Side-chain swaps in a nanobody against a GIN domain-containing protein

The target was a GIN domain-containing protein from Flavobacteriaceae.

Target sequence: MRSLNQEKDPEIYTNGDFKLHLVSERIRVTADNYSNFYLEGETGYLNLYIAAGDSRIEADKMRAGTVEIQHRGTNKLFVNPQEVLKGEIRSTGDVISINRPATVDIETFYTGRLYFQAP

Starting nanobody, numbered sequentially along the chain: QVQLVESGGGLVQAGGSLRLSCAASGSISRFNFMGWYRQAPGKQRELVATISSAGGTNYADSVKGRFTISRDNAKNTVYLQMNSLKPEDTAVYYCRHWALIRGRPQVYWGQGTQVTVSS

Here is the predicted structure of the unmutated complex.
Amino acid sequence: MRSLNQEKDPEIYTNGDFKLHLVSERIRVTADNYSNFYLEGETGYLNLYIAAGDSRIEADKMRAGTVEIQHRGTNKLFVNPQEVLKGEIRSTGDVISINRPATVDIETFYTGRLYFQAP
Amino acid sequence: QVQLVESGGGLVQAGGSLRLSCAASGSISRFNFMGWYRQAPGKQRELVATISSAGGTNYADSVKGRFTISRDNAKNTVYLQMNSLKPEDTAVYYCRHWALIRGRPQVYWGQGTQVTVSS
């Protein structure tokens, strides 16, 4: 488990299994290789870059004002945007949003799709 | 546009307590953070505590266990209860309001209230 300084906006690079609870105005995550990453808590702005690979990112328990994604991976990405979900799905991996925010601006480039678990 | 009005600062002996308040008015988004930063002479402004509109909190290590942040969402007011005050807590304390406007972060600051802790 990695230690994070929550007095600054966390920047997380992961290539392994992690579970983190954070309350911060802004969080940035870069996921590489084969990671099972679990993020919970609350943030204003969640930036998720999922590199090519098979990383599974579960941020469905992270309440985020804006979620911005670049999903280049093949596994699932779970998010919980409160107001804005934006970014790109560039490979086969799906994005599952447990909440449907007022603004959705997602571009898809291959077979991965955006799904909502709530209306 | 958000206006912030701070109150509760003053002079207190070491070991004493103060309660700061900050009322926010104007266009208050439902998803926001409020908090307190402080700046001592010759130092950079530093985080003291934050609280989200959902009640999630984050504290600087230097104040954990001594300071408590809380909020009243009906009044859009954030409070900082400062107990066991030390001379190193002497600073100008600033209220901060963080919110998204059309998906973009906007930050508002109060004018500051002086806290002076005498030995």
């Amino acid at each position: 488990m990695r230690s994070l300084n929550q007095e600054k906006d966390p920047e997380i690079y992961t290539n392994g299994d992690f579970k983190l609870h954070l309350v911060s105005e802004r969080i940035r995550v870069t996921a590489d290789n084969y990671s099972n990453f679990y993020l919970e808590g609350e943030t204003g702005y969640l930036n998720l870059y999922i590199a090519a690979g098979d990383s599974r990112i579960e941020a469905d328990k992270m309440r985020a004002g804006t979620v911005e994604i670049q999903h280049r991976g093949t596994n699932k990405l779970f998010v919980n945007p409160q107001e804005v979900l934006k970014g790109e799905i560039r490979s086969t991996g799906d994005v599952i949003s447990i909440n449907r925010p007022a603004t959705v601006d997602i571009e898809t480039f291959y077979t991965g799709r955006l799904y909502f678990q709530a209306p | 546009q958000v206006q912030l009005v701070e109150s509760g600062g003053g002079l207190v002996q070491a070991g004493g307590s103060l309660r700061l308040s900050c009322a926010a008015s104007g266009s208050i988004s439902r998803f926001n953070f409020m908090g307190w930063y402080r700046q001592a002479p010759g130092k950079q402004r530093e985080l003291v505590a934050t609280i989200s509109s959902a009640g999630g909190t984050n504290y600087a290590d230097s104040v954990k266990g001594r300071f408590t942040i809380s909020r009243d969402n009906a009044k859009n007011t954030v409070y900082l209860q400062m107990n066991s005050l030390k001379p190193e807590d002497t600073a100008v304390y600033y209220c901060r309001h963080w919110a998204l406007i059309r998906g973009r972060p906007q930050v508002y600051w109060g004018q500051g209230t002086q806290v002076t802790v005498s030995s």

None of these binders was made or tested, so every structure and outcome is a computed prediction.

The first trial combined Arg30→Asn and Phe31→Ile in CDR1 with Asn58→Asp in CDR2, and was predicted to strengthen binding. Arg30 had sat near the target's Arg63, whereas the neutral Asn30 formed a backbone hydrogen bond to the target's Glu83. Ile31 covered less surface than phenylalanine but still met the target's Glu42, Gly65 and Gln82, and Asp58 settled against its Leu4. The binder's Ser53, Ala54 and Trp98 also gained hydrogen bonds. Relief of charge repulsion plausibly helped, though no swap was isolated. This variant became the baseline.

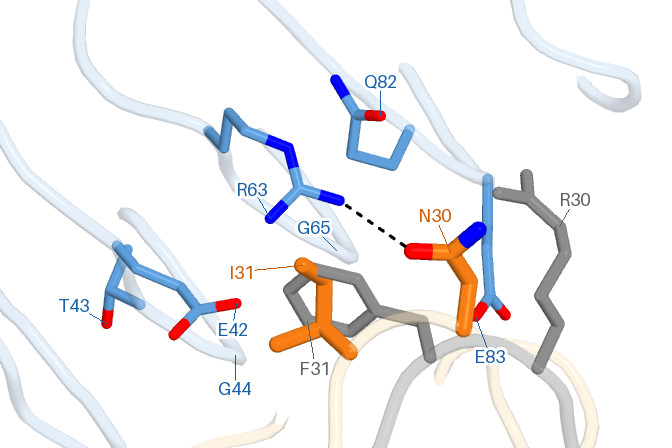
Phe31→Ile and Arg30→Asn near the target's Glu42, Arg63 and Glu83, with old side chains gray, new ones orange and target residues blue. These views use one predicted model apiece and draw its polar contacts as dashes; only those that persist from model to model count as bonds in the text.

With Thr57→Tyr in CDR2, the binder was expected to hold the target more loosely. Neither residue made a lasting contact with the target, so the contacts did not explain the loss. Thr57 stayed.

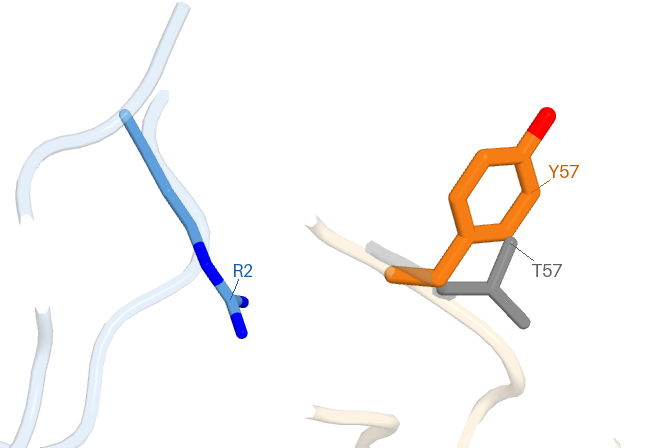
Thr57→Tyr, shown with the target's Arg2.

In the variant carrying Ile31→Phe, Ser52→Thr in CDR2 and Gly103→Ser in CDR3, modelled binding was far weaker than in the baseline. Phe31 spread over more of the target, and Thr52 kept the hydrogen bond to the target's Glu42. However, Ser103 lost glycine's backbone hydrogen bond to the target's Thr66, and the binder's Ser53 and Ala54 lost theirs to Glu42. A broader contact apparently could not make up for these losses, and the swaps were dropped.

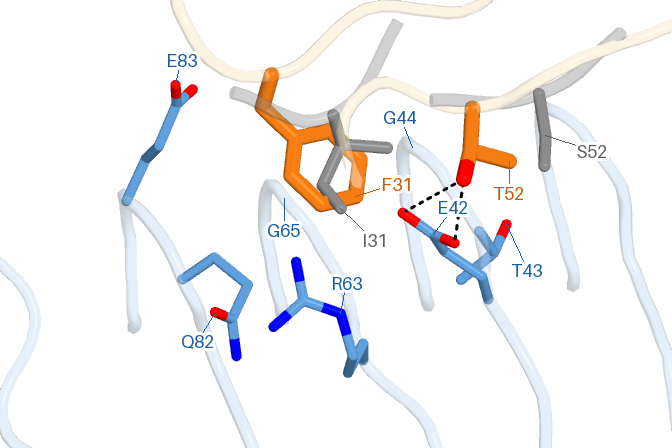
Ile31→Phe and Ser52→Thr beside the target's Glu42, Gly65 and Glu83.

For Trp98→Phe in CDR3, predicted binding improved. Tryptophan had rested on the target's Glu25 and Gly44 and hydrogen-bonded to Glu25. Phenylalanine gave up that bond but kept both packing contacts and reached the target's Arg26, while the binder's Arg96 packed against its salt-bridge partner, Glu25. The smaller ring may have fitted well enough to outweigh the lost bond. Phe98 joined the baseline.

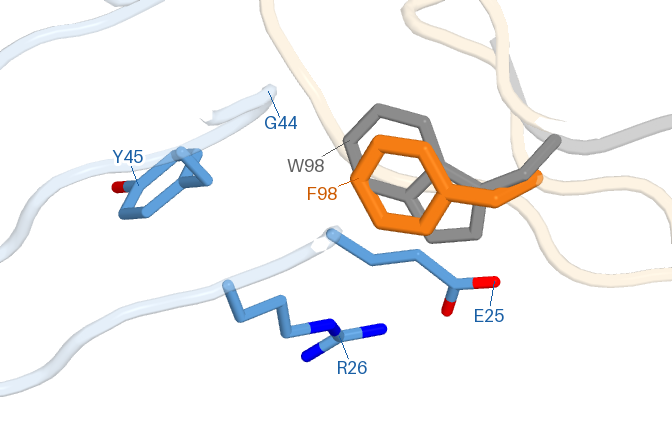
Trp98→Phe among the target's Glu25, Arg26, Gly44 and Tyr45.

Thr50→Tyr in CDR2 seemed, in the model, to make little difference to binding. Threonine had only grazed the target, while tyrosine lay against its Leu4, Gln6 and Glu25 and hydrogen-bonded to Glu25. The binder shifted, however, and its Arg96 lost the packing on Glu25. Gains and losses may have cancelled, and the baseline kept Thr50.

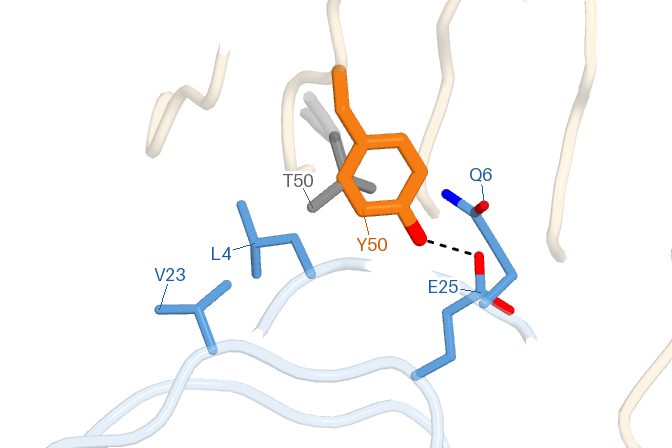
Thr50→Tyr facing the target's Leu4, Gln6, Val23 and Glu25.

The complex with Phe98→Arg was predicted to be much weaker than the baseline. No reliable binding arrangement emerged. Arginine might look like a partner for the target's Glu25, but the binder's Arg96 already filled that role, and the target's Arg26 lay close by. The swap probably traded a well-fitting ring for crowded positive charge, and it was discarded.

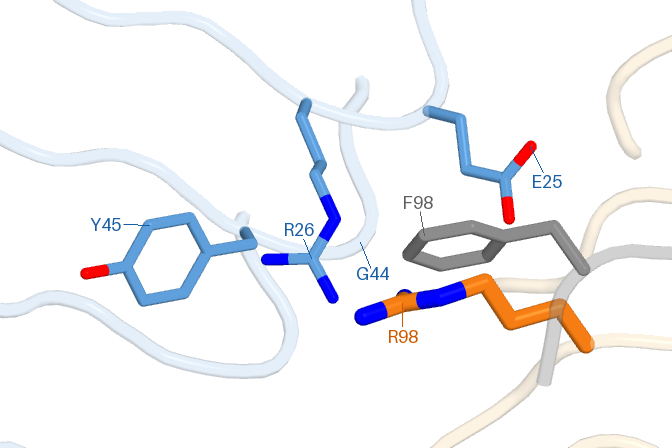
Phe98→Arg with the target's Glu25, Arg26 and Gly44.

Phe33→Tyr in CDR1, together with Phe98→Ile and Leu100→Gly in CDR3, was expected to weaken binding sharply. The model could not place this binder with confidence. Phe33 had covered the target's Ser24, Glu25 and Thr43, and Leu100 had rested on its Gly65. With these and Phe98 all altered, the blame could not be divided. The baseline stood.

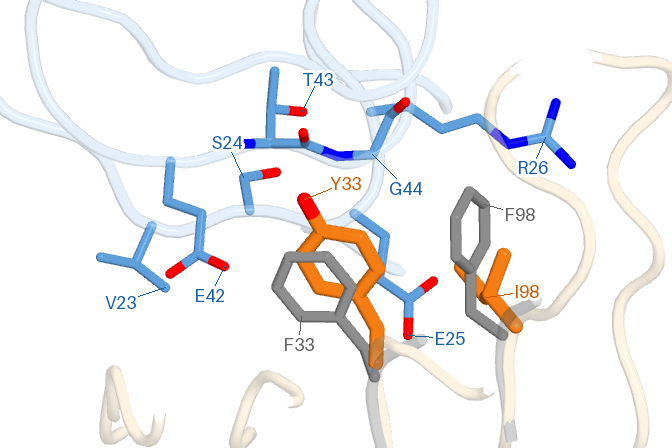
Phe33→Tyr and Phe98→Ile overlaid on the earlier pose, near the target's Ser24, Glu25 and Gly44.

With Thr50→Ile, Ser52→Pro and the CDR3 swap Arg104→His, the binder was predicted to hold the target about as before. In a shifted pose, Ile50 met the target's Leu4, and Pro52 exchanged serine's hydrogen bond to Glu42 for packing on the target's Val23. His104, unlike the arginine, just brushed the target's Lys86. Nonpolar contact may have compensated for the missing bond, but the swaps were not kept.

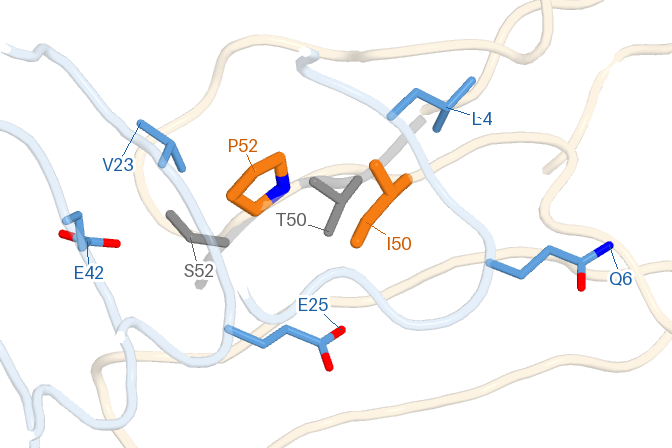
Thr50→Ile and Ser52→Pro near the target's Leu4, Val23 and Glu42.

In the Leu100→Arg variant, computed binding was far weaker than in the baseline, and no dependable pose was found. Leucine had lain against the target's Gly65, where the absence of a side chain exposes backbone. A long, charged residue was probably a poor substitute for that close nonpolar fit. Leu100 remained.

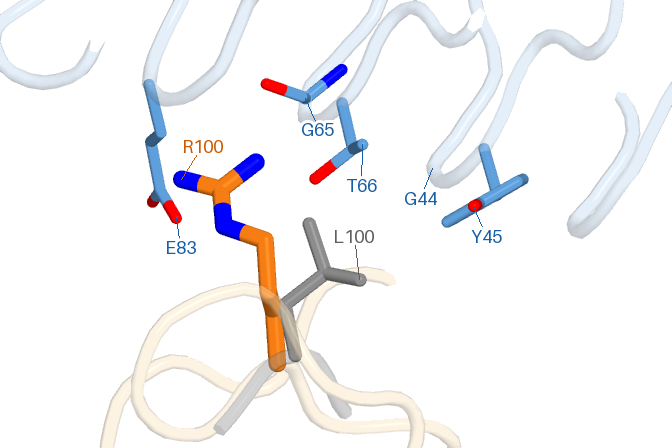
Leu100→Arg overlaid on the earlier pose, with the target's Gly44, Gly65 and Glu83.

For Asn30→Glu, Leu100→Arg and Gly103→Gln together, predicted binding deteriorated greatly. Glu30 lost asparagine's light touch on the target's Glu83. In a displaced pose, Arg100 lay on the target's Tyr45, close to the like charge of its Lys86. Gln103 reached the target's Val84 and hydrogen-bonded to Lys86, but the backbone bond to Thr66 was gone, as was the packing of the binder's Pro105. The new contacts did not rescue Arg100, and the baseline was retained.

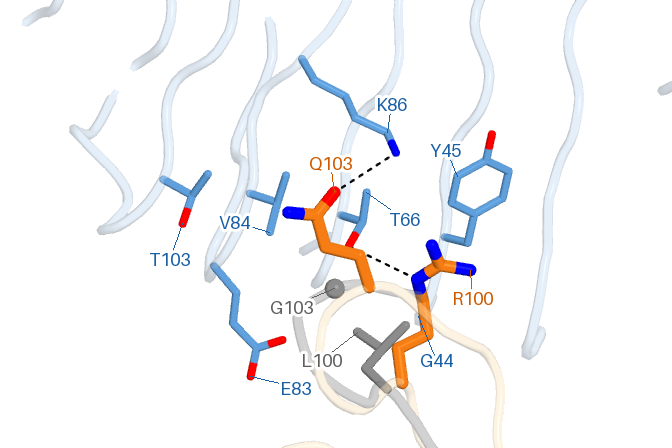
Leu100→Arg and Gly103→Gln near the target's Tyr45, Thr66, Val84 and Lys86.

Phe33→Tyr, Gly103→Leu and Pro105→Leu appeared highly unfavorable to modelled binding, leaving no trustworthy pose. In the baseline, Gly103 bonded to the target's Thr66 and Pro105 lay against its Arg26 and Tyr45. Glycine and proline have unusual backbone preferences, so replacing them may have reshaped CDR3, although Tyr33 could also have been responsible. None was carried forward.

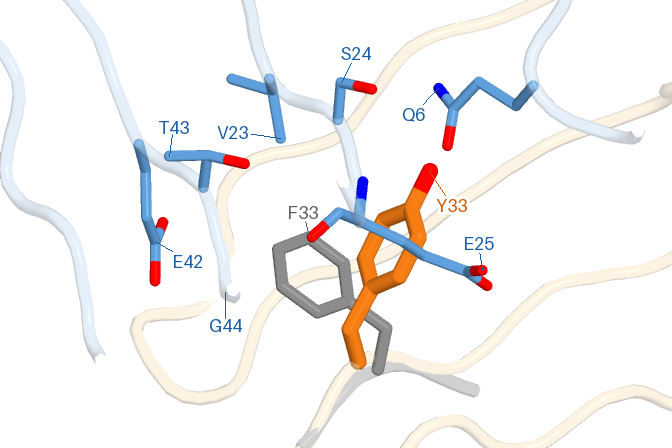
Phe33→Tyr overlaid on the earlier pose, beside the target's Ser24, Glu25 and Thr43.

The complex with Asn30→His, Ile31→Lys and Phe33→Lys was expected to hold far less tightly than the baseline. Its geometry was too uncertain to read. Lysines might seem suited to the target's Glu83 and Glu25, but Ile31 and Phe33 had been packing against those residues, a job that flexible, charged side chains probably did poorly. The set was rejected.

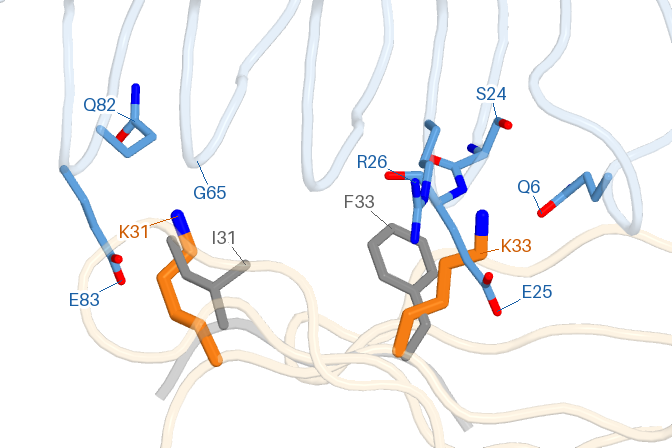
Phe33→Lys and Ile31→Lys overlaid on the earlier pose, near the target's Glu25, Gln82 and Glu83.

Leu100→Ile was predicted to weaken binding greatly. Isoleucine met the target's Gly44 and Tyr45 instead of Gly65, the pose moved, and the binder's Phe98 came off Gly44. The two isomers are similarly hydrophobic, but isoleucine branches closer to the backbone, which suggested that shape mattered here. The baseline kept leucine.

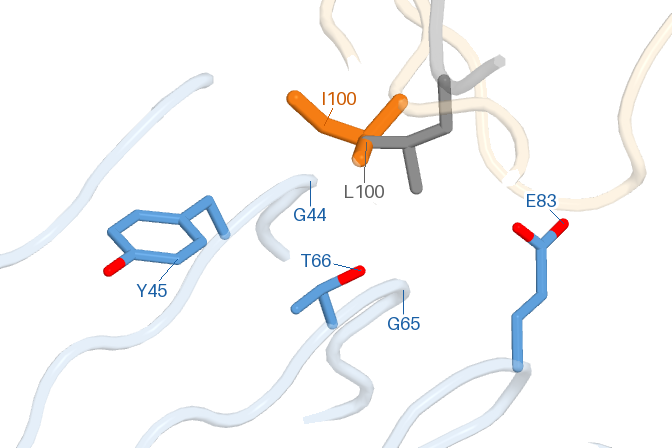
Leu100→Ile among the target's Gly44, Tyr45 and Gly65.

With Phe33→Tyr, Leu100→Gln and the CDR2 swap Gly56→Arg, the binder was expected to grip much more loosely. It had no convincing pose. Gly56 had only skimmed the target's Val23 and Glu42, while the other swaps put polar groups on established packing sites. Losing leucine was a reasonable suspect given the single swaps at that position. The baseline was unchanged.

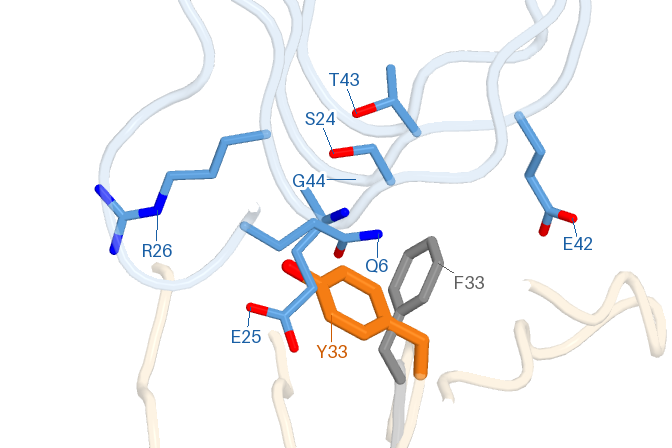
Phe33→Tyr overlaid on the earlier pose, with the target's Ser24, Glu25 and Thr43.

In the variant with Asp58→Asn, Phe98→Tyr and the CDR3 swap Ile101→Val, predicted binding fell far below the baseline, with no secure placement on the target. Asp58 had made only glancing contact and Ile101 nothing steady. Suspicion therefore fell on the hydroxyl added to the well-packed ring at 98, though this was not tested alone. All were set aside.

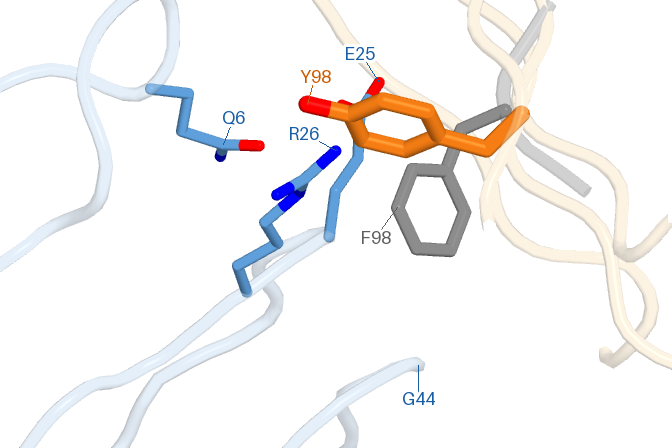
Phe98→Tyr overlaid on the earlier pose, near the target's Glu25, Arg26 and Gly44.

For Ser52→Thr, Asp58→Ala and Phe98→Pro, computed binding deteriorated severely, and the model settled on no clear pose. Threonine could in principle have kept serine's bond to the target's Glu42. Proline, however, removed the ring lying on the target's Glu25 and Gly44 and restricted the backbone, making it the likeliest cause. The baseline stayed.

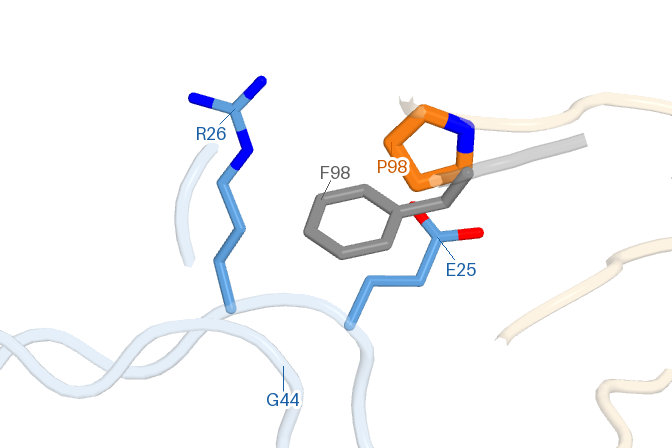
Phe98→Pro overlaid on the earlier pose, beside the target's Glu25, Arg26 and Gly44.

Ile31→Val, Ala54→Gly in CDR2 and Val107→Ile in CDR3 seemed favorable to modelled binding. The pose shifted, and Val31 lay on the target's Gly65 and Gln82, where isoleucine had met Glu83. Gly54 turned a faint contact with the target's Glu42 into a backbone hydrogen bond, while residue 107 still only grazed the target's Arg26. The binder's Asn30 gained hydrogen bonds to the target's Arg63 and Glu83, and Phe33 reached Val23. Smaller side chains may have let the loops sit closer, and the whole set became the baseline.

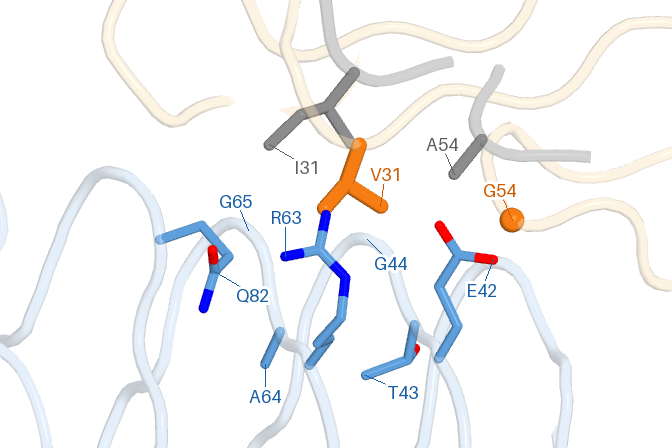
Ile31→Val and Ala54→Gly near the target's Glu42, Gly65 and Gln82.

The complex with Phe33→His, Ser53→Thr and Asp58→Arg was predicted to be far weaker than this baseline. His33 hydrogen-bonded to the backbone of the target's Ser24 but lost phenylalanine's packing on Leu4, Val23 and Thr43. Thr53 lost serine's bond to the target's Glu42, and Arg58 traded contact with Leu4 for a bond to the backbone of the target's Gln6. The new bonds apparently did not repay these losses, and the swaps were dropped.

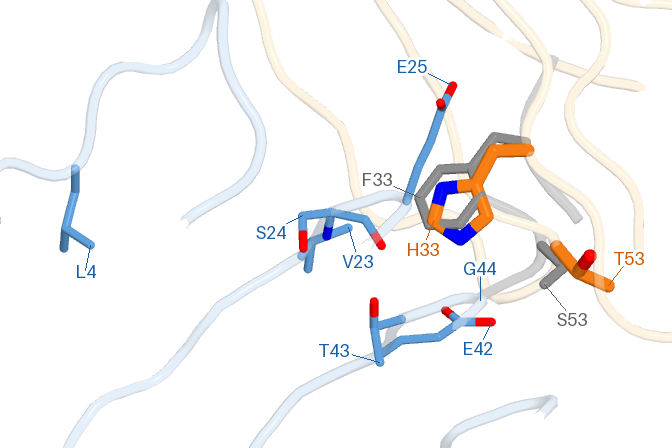
Phe33→His and Ser53→Thr with the target's Val23, Ser24, Glu25 and Glu42.

With Ser29→Asp in CDR1, Val31→Gln and Phe98→Tyr, the binder was expected to hold on much more weakly. Asp29 lost serine's slight contact with the target's Glu83, perhaps through repulsion. Gln31 only brushed the patch valine had packed against, and Tyr98 kept the target's Glu25 but lost Gly44. The pose moved and the binder's Asn30 lost its hydrogen bonds. The baseline was retained.

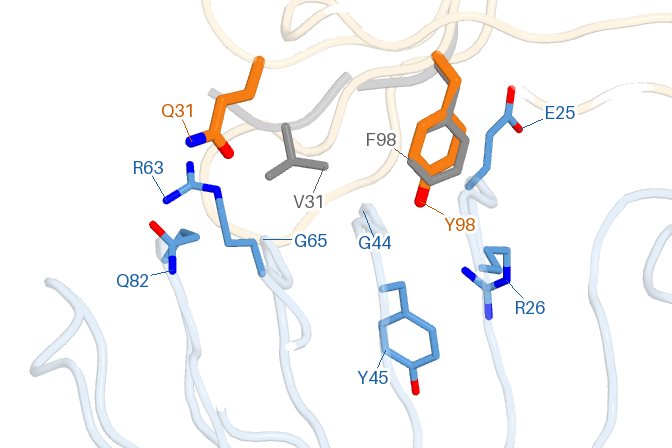
Val31→Gln and Phe98→Tyr near the target's Glu25, Gly44, Gly65 and Gln82.

The best design overall carried Arg30→Asn, Phe31→Val, Ala54→Gly, Asn58→Asp, Trp98→Phe and Val107→Ile. It was predicted to bind far better than the starting nanobody, with a confidently modelled interface.

Final sequence: QVQLVESGGGLVQAGGSLRLSCAASGSISNVNFMGWYRQAPGKQRELVATISSGGGTDYADSVKGRFTISRDNAKNTVYLQMNSLKPEDTAVYYCRHFALIRGRPQIYWGQGTQVTVSS

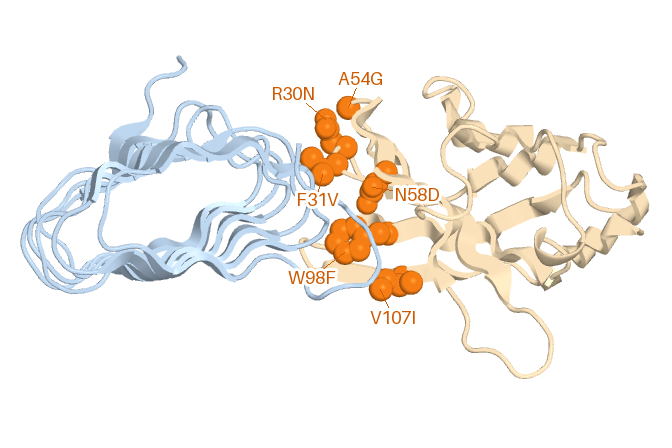
The whole final complex, with the target pale blue, the binder pale orange and side chains that differ from the start as orange spheres.

The predictions favored a core of closely fitted nonpolar side chains. On the binder, that meant Phe98 on the target's Glu25 and Gly44, Leu100 on its Gly44, Gly65 and Glu83, and Phe33 across its Leu4, Val23 to Glu25 and Thr43. Single swaps gave the clearest evidence: phenylalanine outperformed tryptophan and arginine at 98, and leucine outperformed isoleucine and arginine at 100. Every variant that replaced Phe33 fared badly, but always with other swaps present.

Around this core, the favored binder paired Arg96 with the target's Glu25 and offered small residues, Ser52, Ser53 and Gly54, to hydrogen-bond with Glu42. It placed neutral Asn30 by the target's Arg63 and Glu83, and compact Val31 on Gly65 and Gln82. Gly103 bonded to the target's Thr66, Pro105 rested on Arg26 and Tyr45, and the framework's Tyr37 and Leu47 met Gln6. These preferences came from grouped swaps or the modelled structure alone. Positions 50, 52 and 104 tolerated some change without a predicted gain.

The predictions argued against positive charge at binder positions 98 and 100 and, less directly, against arginine at 30, polar replacements at 31 and 33, and any side chain at 103. They favored preserving the fit of the core over adding contacts or hydrogen bonds at its expense.